Biochemist: The target is restriction endonuclease subunit S from Helicobacter pylori.

Target sequence: RLGDICEIGNGGAYETLIVENGDFKLISLNSIDIDGNLKNTMKRVNFYDNSLKQDDIVMVLSDVAHGDFLGLCAVIPSNDYVLNQRMGRLRIRNDCINILFLRLYINANQKYFKMQGQGSSQLNLSKKAIEDFEILLPPLDEQIAIANIL

Starting minibinder: SPERPLYWEVKLGRYRTGKFLVALYLIREGSFSPDQEEMILEEGLTEEEARRLVRERTGSRRAEEALERLLEAHR

Computed backbone of the complex, before any changes:
Amino acid sequence: RLGDICEIGNGGAYETLIVENGDFKLISLNSIDIDGNLKNTMKRVNFYDNSLKQDDIVMVLSDVAHGDFLGLCAVIPSNDYVLNQRMGRLRIRNDCINILFLRLYINANQKYFKMQGQGSSQLNLSKKAIEDFEILLPPLDEQIAIANIL
Amino acid sequence: SPERPLYWEVKLGRYRTGKFLVALYLIREGSFSPDQEEMILEEGLTEEEARRLVRERTGSRRAEEALERLLEAHR
């Protein structure tokens, strides 16, 4: 289960604190594109809350009625990011997991997360739905090989 | 079915000035979303002002302990 291999949390409600030329990049719903990649342009804030570190995975927790972004993940490349409340953070607990493999695995299984979305006009993932996601982990060497091909 | 318990979740930000931002969310267990009963957001705080805010607004030992862990993370 994903909850067994990752610490799972979310960010703060920082919408009123967004500034134009802030020192830190704010990961929000619009920060991840439809392919699960971080966008080049992001909102910013002038504080750091230790919510994100390099190699954390961020996940979309909320989407509008279609759910096309729900559960999509990207890897954080540096320590200058802050997490907004509608985004999840997954942090691996040990070194038996390749972070690129995990990110690819989750994005390849987005159907599960779209099915778990709750609501009508706005869909939301619960912490339990994310924790309960089943993952079949090959040996680390195979994880690395798979991540290098994809 | 029984309602899940409410608890105070604490976020702590630090500006280059050394002043703090405290965000407090009263949320139901198992929820991410701050679709919660109460939200508090205060900025420009000293360390002691942050402690006082959390103690006075939450009355929660759990929230105070979370704040201390977050303060330690900024040192």

Structural biologist: Every structure and binding effect we discuss is predicted by computation rather than measured.

Biochemist: In the first round, is complex formation favoured or disfavoured by F32P in the binder?

Structural biologist: Neither, according to the prediction, so the starting design remains the current lead. The binder's loop residue Phe32 rests against target Ile8, Gly9, Asn10, Leu61, Ser126, Lys127 and Ile130, and its backbone hydrogen-bonds to Asn10. Proline only grazes target Leu125 and Ser126. The contacts don't explain why so large a loss is tolerated.

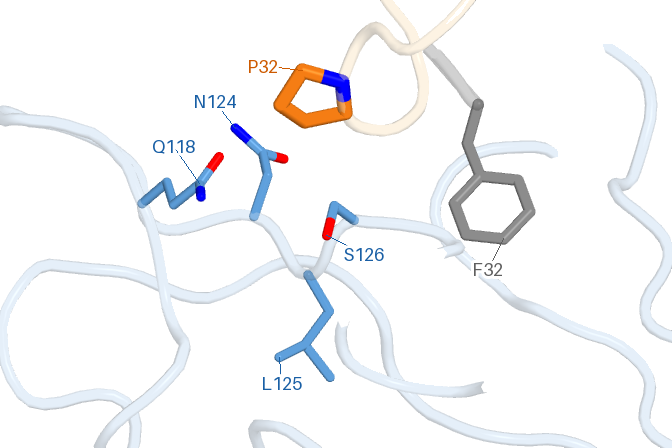
F32P near target Asn124, Leu125 and Ser126, with the old binder overlaid on the new pose, the old side chain gray, the new one orange and target residues blue. These views use one predicted model apiece and draw its polar contacts as dashes; only those that persist from model to model count as bonds in the text.

Biochemist: Suppose L12M and L41G are both present. Does the binder become poorer?

Structural biologist: Yes, far poorer in the prediction. On the binder's first strand, Leu12 skims target Tyr48 and Asp49, while Leu41, on its third, leans on target Leu17. The variant cannot be placed reliably, so its contacts are unknown. Glycine removes a hydrophobic side chain and may loosen the strand, but either substitution could be responsible.

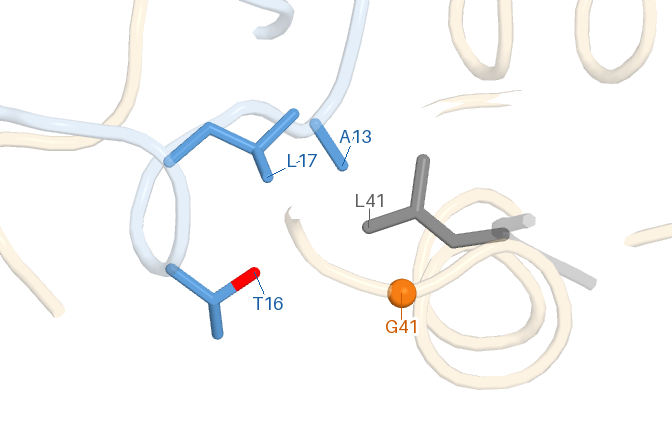
L41G near target Ala13, Thr16 and Leu17, with the variant overlaid on the earlier design's pose.

Biochemist: Does K11E lose or gain affinity relative to the current lead?

Structural biologist: Neither gain nor loss is predicted. Lys11, on the binder's first strand, hydrogen-bonds to the backbone of target Asn10 and lies against Gly11. Glutamate gives up both contacts and brings a negative charge near target Asp49. That looks unfavourable, so the contacts leave this result unexplained.

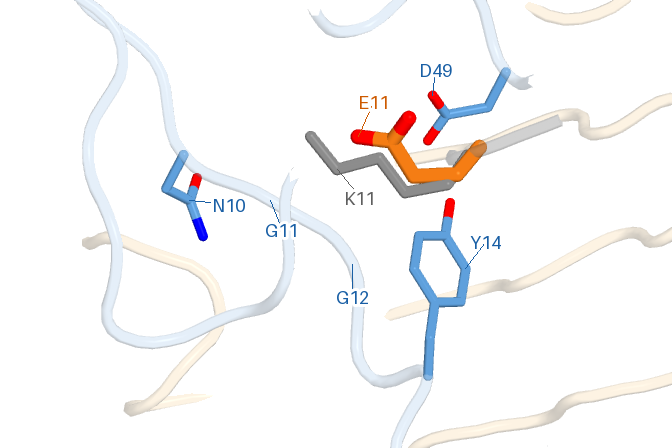
K11E beside target Asn10, Gly11 and Asp49.

Biochemist: What happens to binding with Y15F?

Structural biologist: It is expected to stay put. Tyr15, also on the binder's first strand, sits against target Asn46 and Phe47, and phenylalanine does the same, although binder Arg16 loses its packing against target Asp23. The tyrosine hydroxyl appears dispensable.

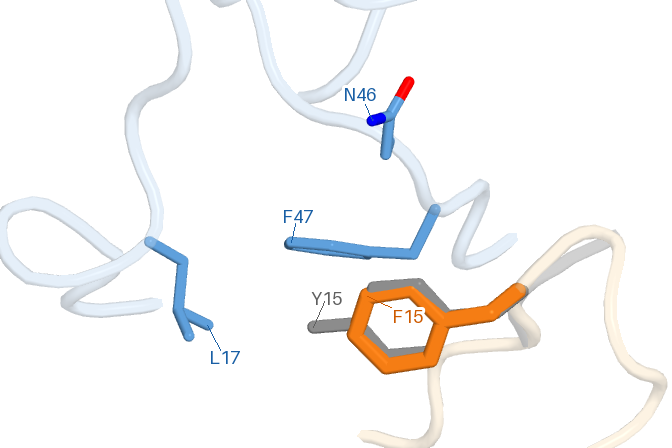
Y15F with target Leu17, Asn46 and Phe47.

Biochemist: Is complex formation favoured or disfavoured by Y15E?

Structural biologist: Disfavoured, in the model. Glutamate hardly reaches target Asn46 and Phe47. Packing is also lost between binder Arg16 and target Asp23, and between binder Leu21 and target Tyr14, though binder Glu43 settles against target Leu17. Since phenylalanine is tolerated, this patch probably prefers a broad aromatic ring to a charged group.

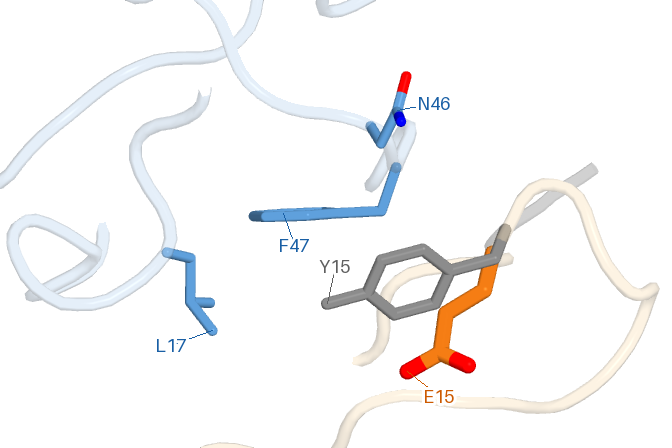
Y15E with target Leu17, Asn46 and Phe47.

Biochemist: Suppose the binder carries A73I. Is it a poorer binder?

Structural biologist: No, it is predicted to be about as good. On the binder's second helix, isoleucine turns alanine's glancing contact with target Asn50 into real packing. Binder Lys11 gains a hydrogen bond to target Asn10 and binder Pro34 meets target Arg86, but binder His74 no longer rests on target Asp49. These changes may offset one another.

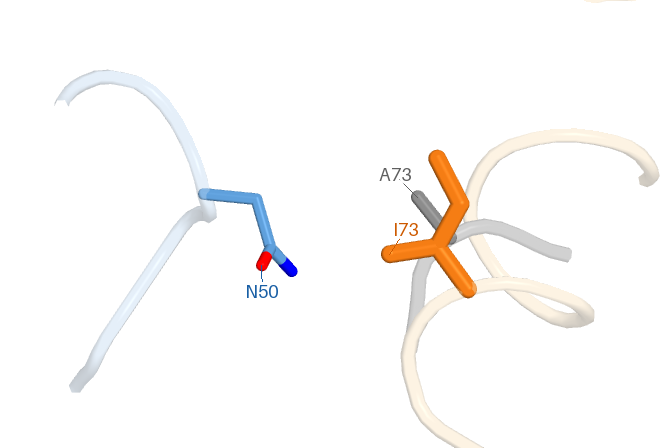
A73I beside target Asn50.

Biochemist: Does E43H lose or gain affinity?

Structural biologist: Neither, as computed. Glutamate and histidine at this spot on the binder's third strand both merely brush target Leu17, so there seems little interaction to alter.

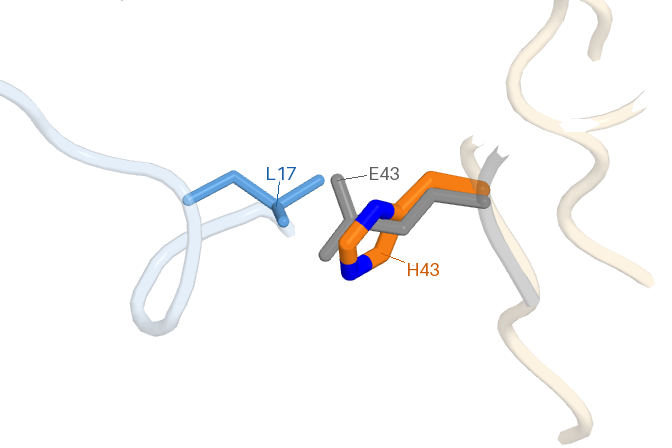
E43H beside target Leu17.

Biochemist: What happens to binding in the L12H variant?

Structural biologist: It is predicted to fall sharply. Histidine, like leucine, makes only marginal contact with target Tyr48 and Asp49. Binder His74 loses its hydrogen bond to target Asn50, but that hardly explains so large a drop. Leu12 may support the binder's own fold in a way that a polar ring cannot.

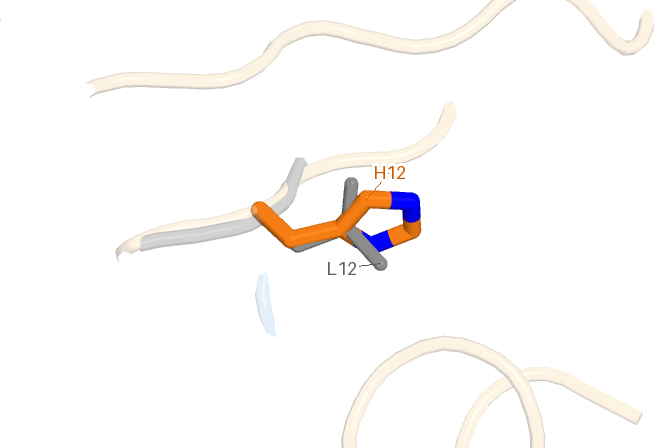
L12H on the binder, with no target residue near enough to be drawn.

Biochemist: Do F32S and L41W together favour or disfavour the complex?

Structural biologist: They disfavour it, the prediction says. Binder Ser32 trades phenylalanine's broad contact for a hydrogen bond to the backbone of target Leu125 and packing against Ser126. Binder Trp41 still meets target Leu17, as leucine does. Losing the phenyl ring is a tempting explanation, but proline is tolerated there, and the bulky tryptophan could equally be at fault.

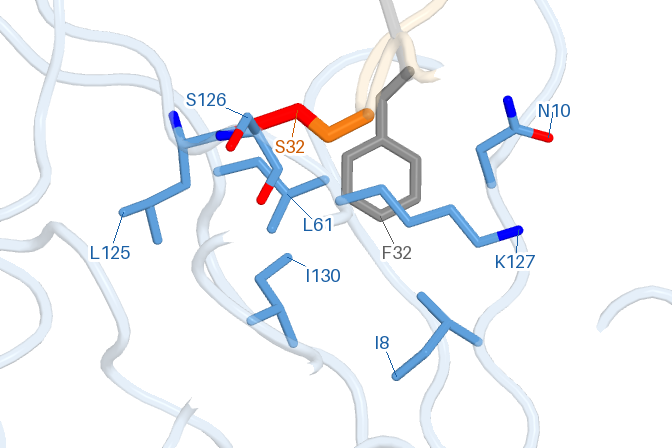
F32S among target Ile8, Asn10, Leu61, Leu125 and Ser126.

Biochemist: Suppose A73G is present. Does binding become poorer?

Structural biologist: No, modelled binding is about as good as before. The backbone of binder Gly73 hydrogen-bonds to target Asn50, which alanine only skims. Glycine's tendency to weaken helices might cancel any benefit.

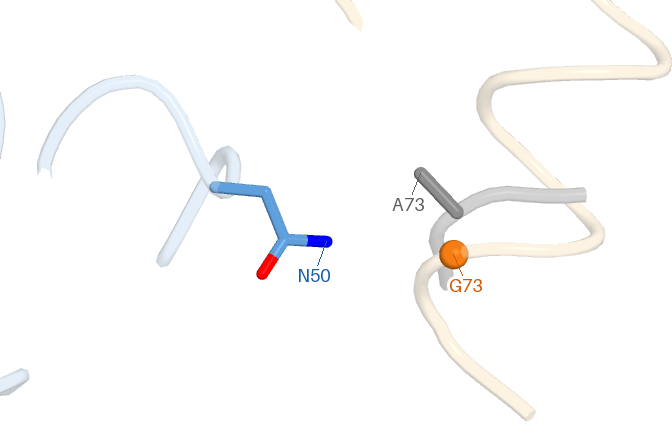
A73G beside target Asn50.

Biochemist: With L21I and L41D together, is affinity lost or gained?

Structural biologist: Predicted affinity is lost. Leu21, on the binder's second strand, nestles among target Tyr14, Leu17 and Phe47, and isoleucine keeps only the latter two. Binder Asp41 gives up the contact with target Leu17 and finds no lasting replacement. Reduced hydrophobic packing is a plausible cause, though this round cannot apportion it between the substitutions.

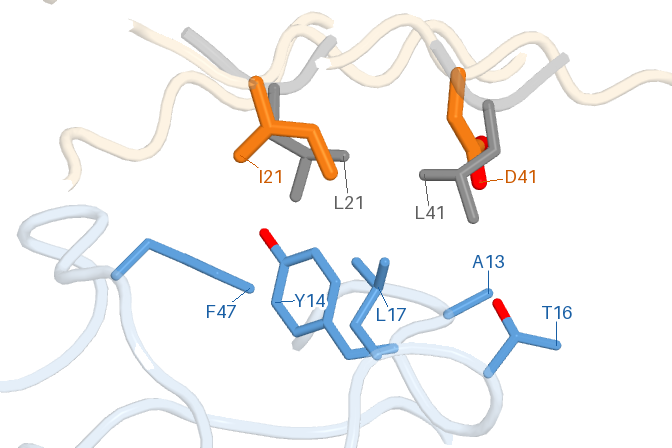
L21I and L41D with target Tyr14, Leu17 and Phe47.

Biochemist: What happens to binding with A73D?

Structural biologist: It likely stays put, going by the model. Aspartate touches target Asn50 as lightly as alanine does, and a new salt bridge between binder Asp35 and target Arg86 brings no evident benefit. The starting design is still the current lead.

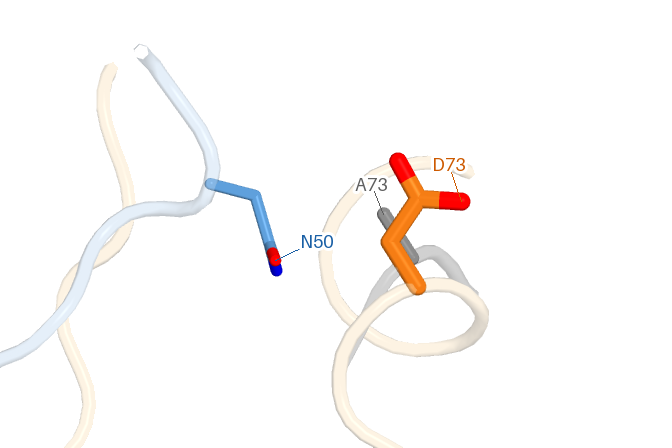
A73D beside target Asn50.

Biochemist: Is complex formation favoured or disfavoured by R14K with P34M?

Structural biologist: Favoured in the prediction, and both substitutions carry forward into the current lead. Lys14, on the binder's first strand, keeps arginine's backbone-to-backbone hydrogen bond with target Tyr48. In the binder's loop, Pro34 scarcely reaches target Gln85, whereas methionine lies against Leu61, Gln85 and Arg86.

Binder Ser33 also gains hydrogen bonds to target Asn10 and the Gly11 backbone, and binder Gln36 gains one to target Gln85, while binder Tyr25 loses its packing on target Gly12. A long, flexible side chain replacing rigid proline may help the loop settle, but this round alone cannot separate the two substitutions.

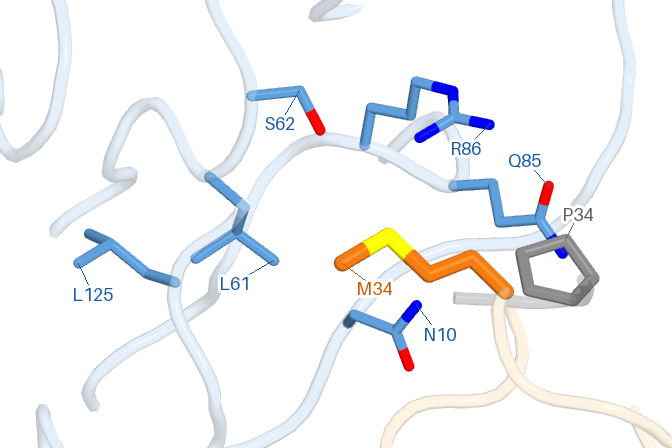
P34M among target Asn10, Leu61, Gln85 and Arg86.

Biochemist: Suppose Q36A is added to that design. Is the binder poorer?

Structural biologist: No, it is expected to be about as good. Alanine in this binder loop loses the hydrogen bond to target Gln85 and has no persistent contact. The bond may be worth little because water can satisfy the same groups.

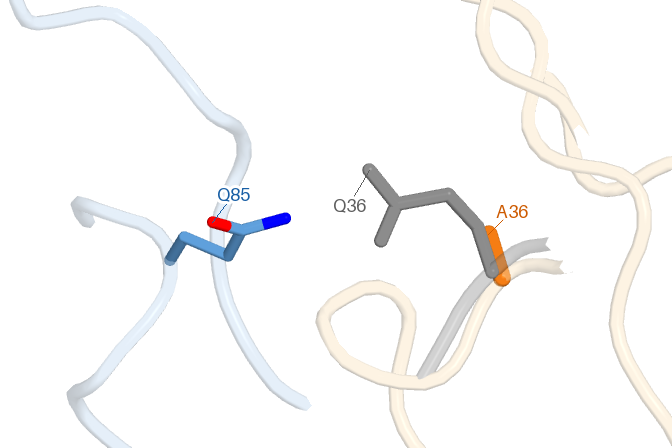
Q36A beside target Gln85.

Biochemist: Does R16P lose or gain affinity against the current lead?

Structural biologist: Neither is predicted. The binder's loop residue Arg16 lies against target Asp23 and forms a salt bridge with it, while proline sits against target Asn46 instead. Either the new contact compensates or the bridge contributes little.

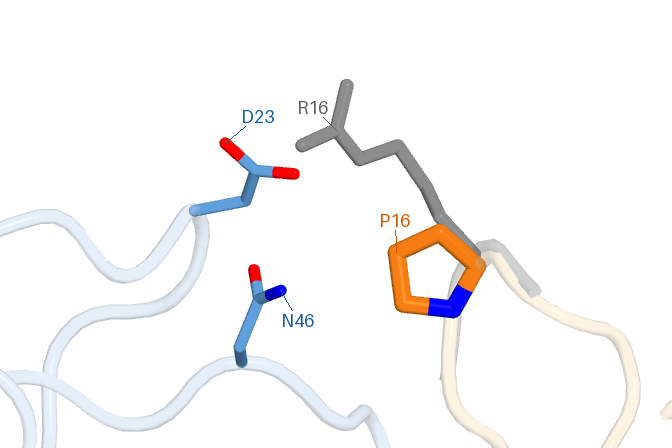
R16P with target Asp23 and Asn46.

Biochemist: What happens to binding with Q36N?

Structural biologist: Computed binding holds steady. The binder's shorter amide loses the hydrogen bond to target Gln85 and finds no stable partner. As with alanine, the bond seems optional.

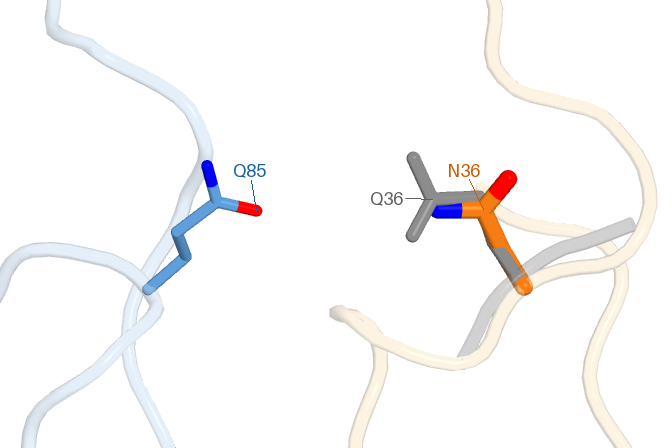
Q36N beside target Gln85.

Biochemist: Does the reversal K14R favour or disfavour the complex?

Structural biologist: Neither, in the model, so Lys14 stays in the binder. Both residues bond to target Tyr48 through the backbone, which either can supply. This variant differs from the start only by P34M, suggesting that methionine accounts for the earlier gain.

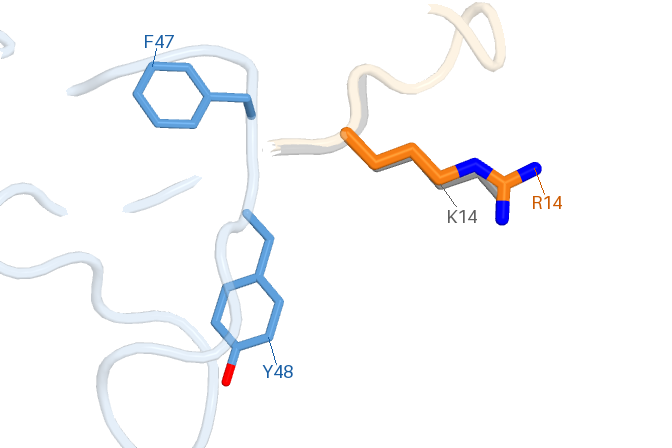
K14R with target Phe47 and Tyr48.

Biochemist: Suppose L41Q is present. Does the binder become poorer?

Structural biologist: No, it is predicted to be better, and this variant becomes the current lead. Binder Gln41 exchanges leucine's packing against target Leu17 for a hydrogen bond to the backbone of target Ala13, and binder Tyr25 regains its contact with target Gly12. Glutamine may suit this edge because it combines reach with a neutral amide, which glycine, aspartate and tryptophan do not offer.

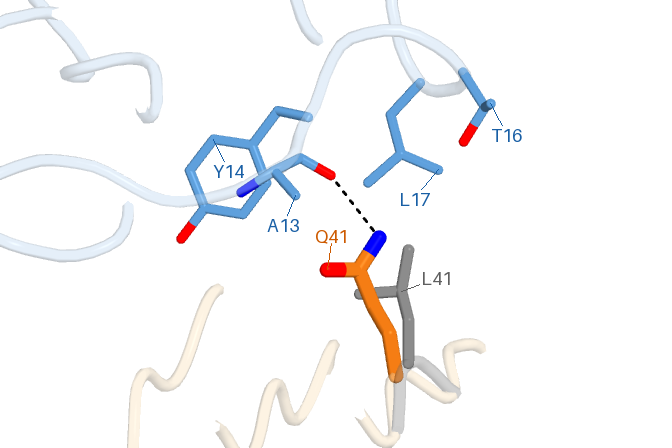
L41Q with target Ala13, Tyr14, Thr16 and Leu17.

Biochemist: Does adding Y7V and R16P lose or gain affinity?

Structural biologist: Neither, by prediction, so they are not kept. Position 7, on the binder's first strand, has no lasting target contact as tyrosine or valine. Binder Pro16 again trades target Asp23 for Asn46. Target Ala13 loses both packing from binder Tyr25 and the hydrogen bond from binder Gln41, so that bond may not fully explain the gain from L41Q.

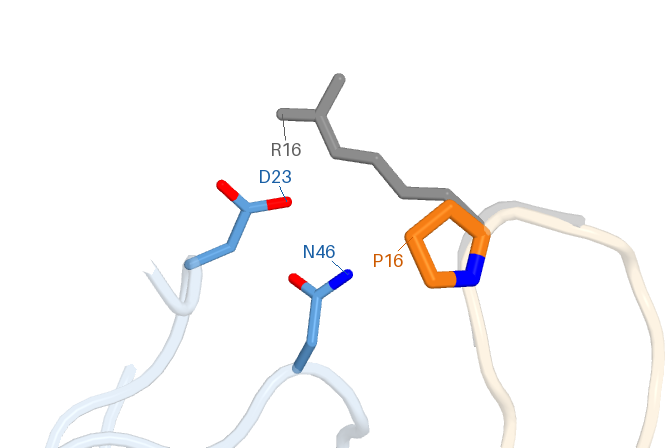
R16P near target Asp23 and Asn46.

Biochemist: Which design comes out best overall?

Structural biologist: The one carrying R14K, P34M and L41Q. It is predicted to bind better than the start, and its interface is modelled with confidence.

Its sequence: SPERPLYWEVKLGKYRTGKFLVALYLIREGSFSMDQEEMIQEEGLTEEEARRLVRERTGSRRAEEALERLLEAHR

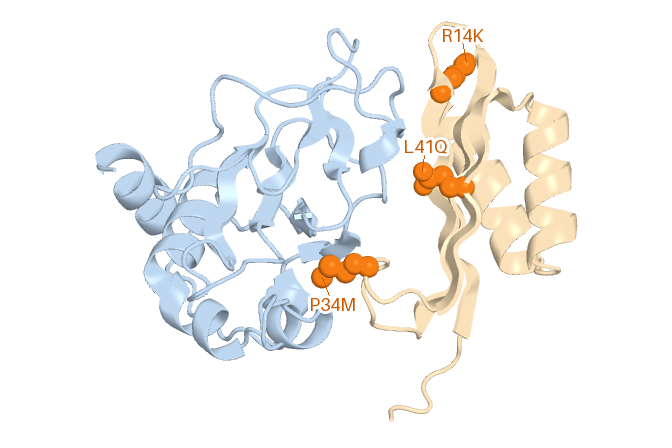
The whole complex, with the target pale blue, the binder pale orange and the R14K, P34M and L41Q side chains as orange spheres.

Biochemist: What does this target want from a binder?

Structural biologist: The predictions favour an aromatic ring at binder position 15 against target Asn46 and Phe47, beside a backbone bond from position 14 to target Tyr48 that lysine or arginine can provide. They favour methionine at 34 against target Leu61, Gln85 and Arg86, and glutamine at 41 near the target's Ala13 backbone. Leucine at 21 seems worth keeping for target Tyr14, Leu17 and Phe47. Binder Tyr25, Ser33 and His74 also line the interface, though no substitution tests them.

Binder positions 11, 16, 32, 36, 43 and 73 tolerate the single substitutions tried, even where their contacts look substantial. The predictions argue against glutamate at 15 and especially against disturbing binder Leu12, despite its slight contact with the target. Glycine, tryptophan and aspartate at 41 also warrant caution, although each appears only alongside another substitution.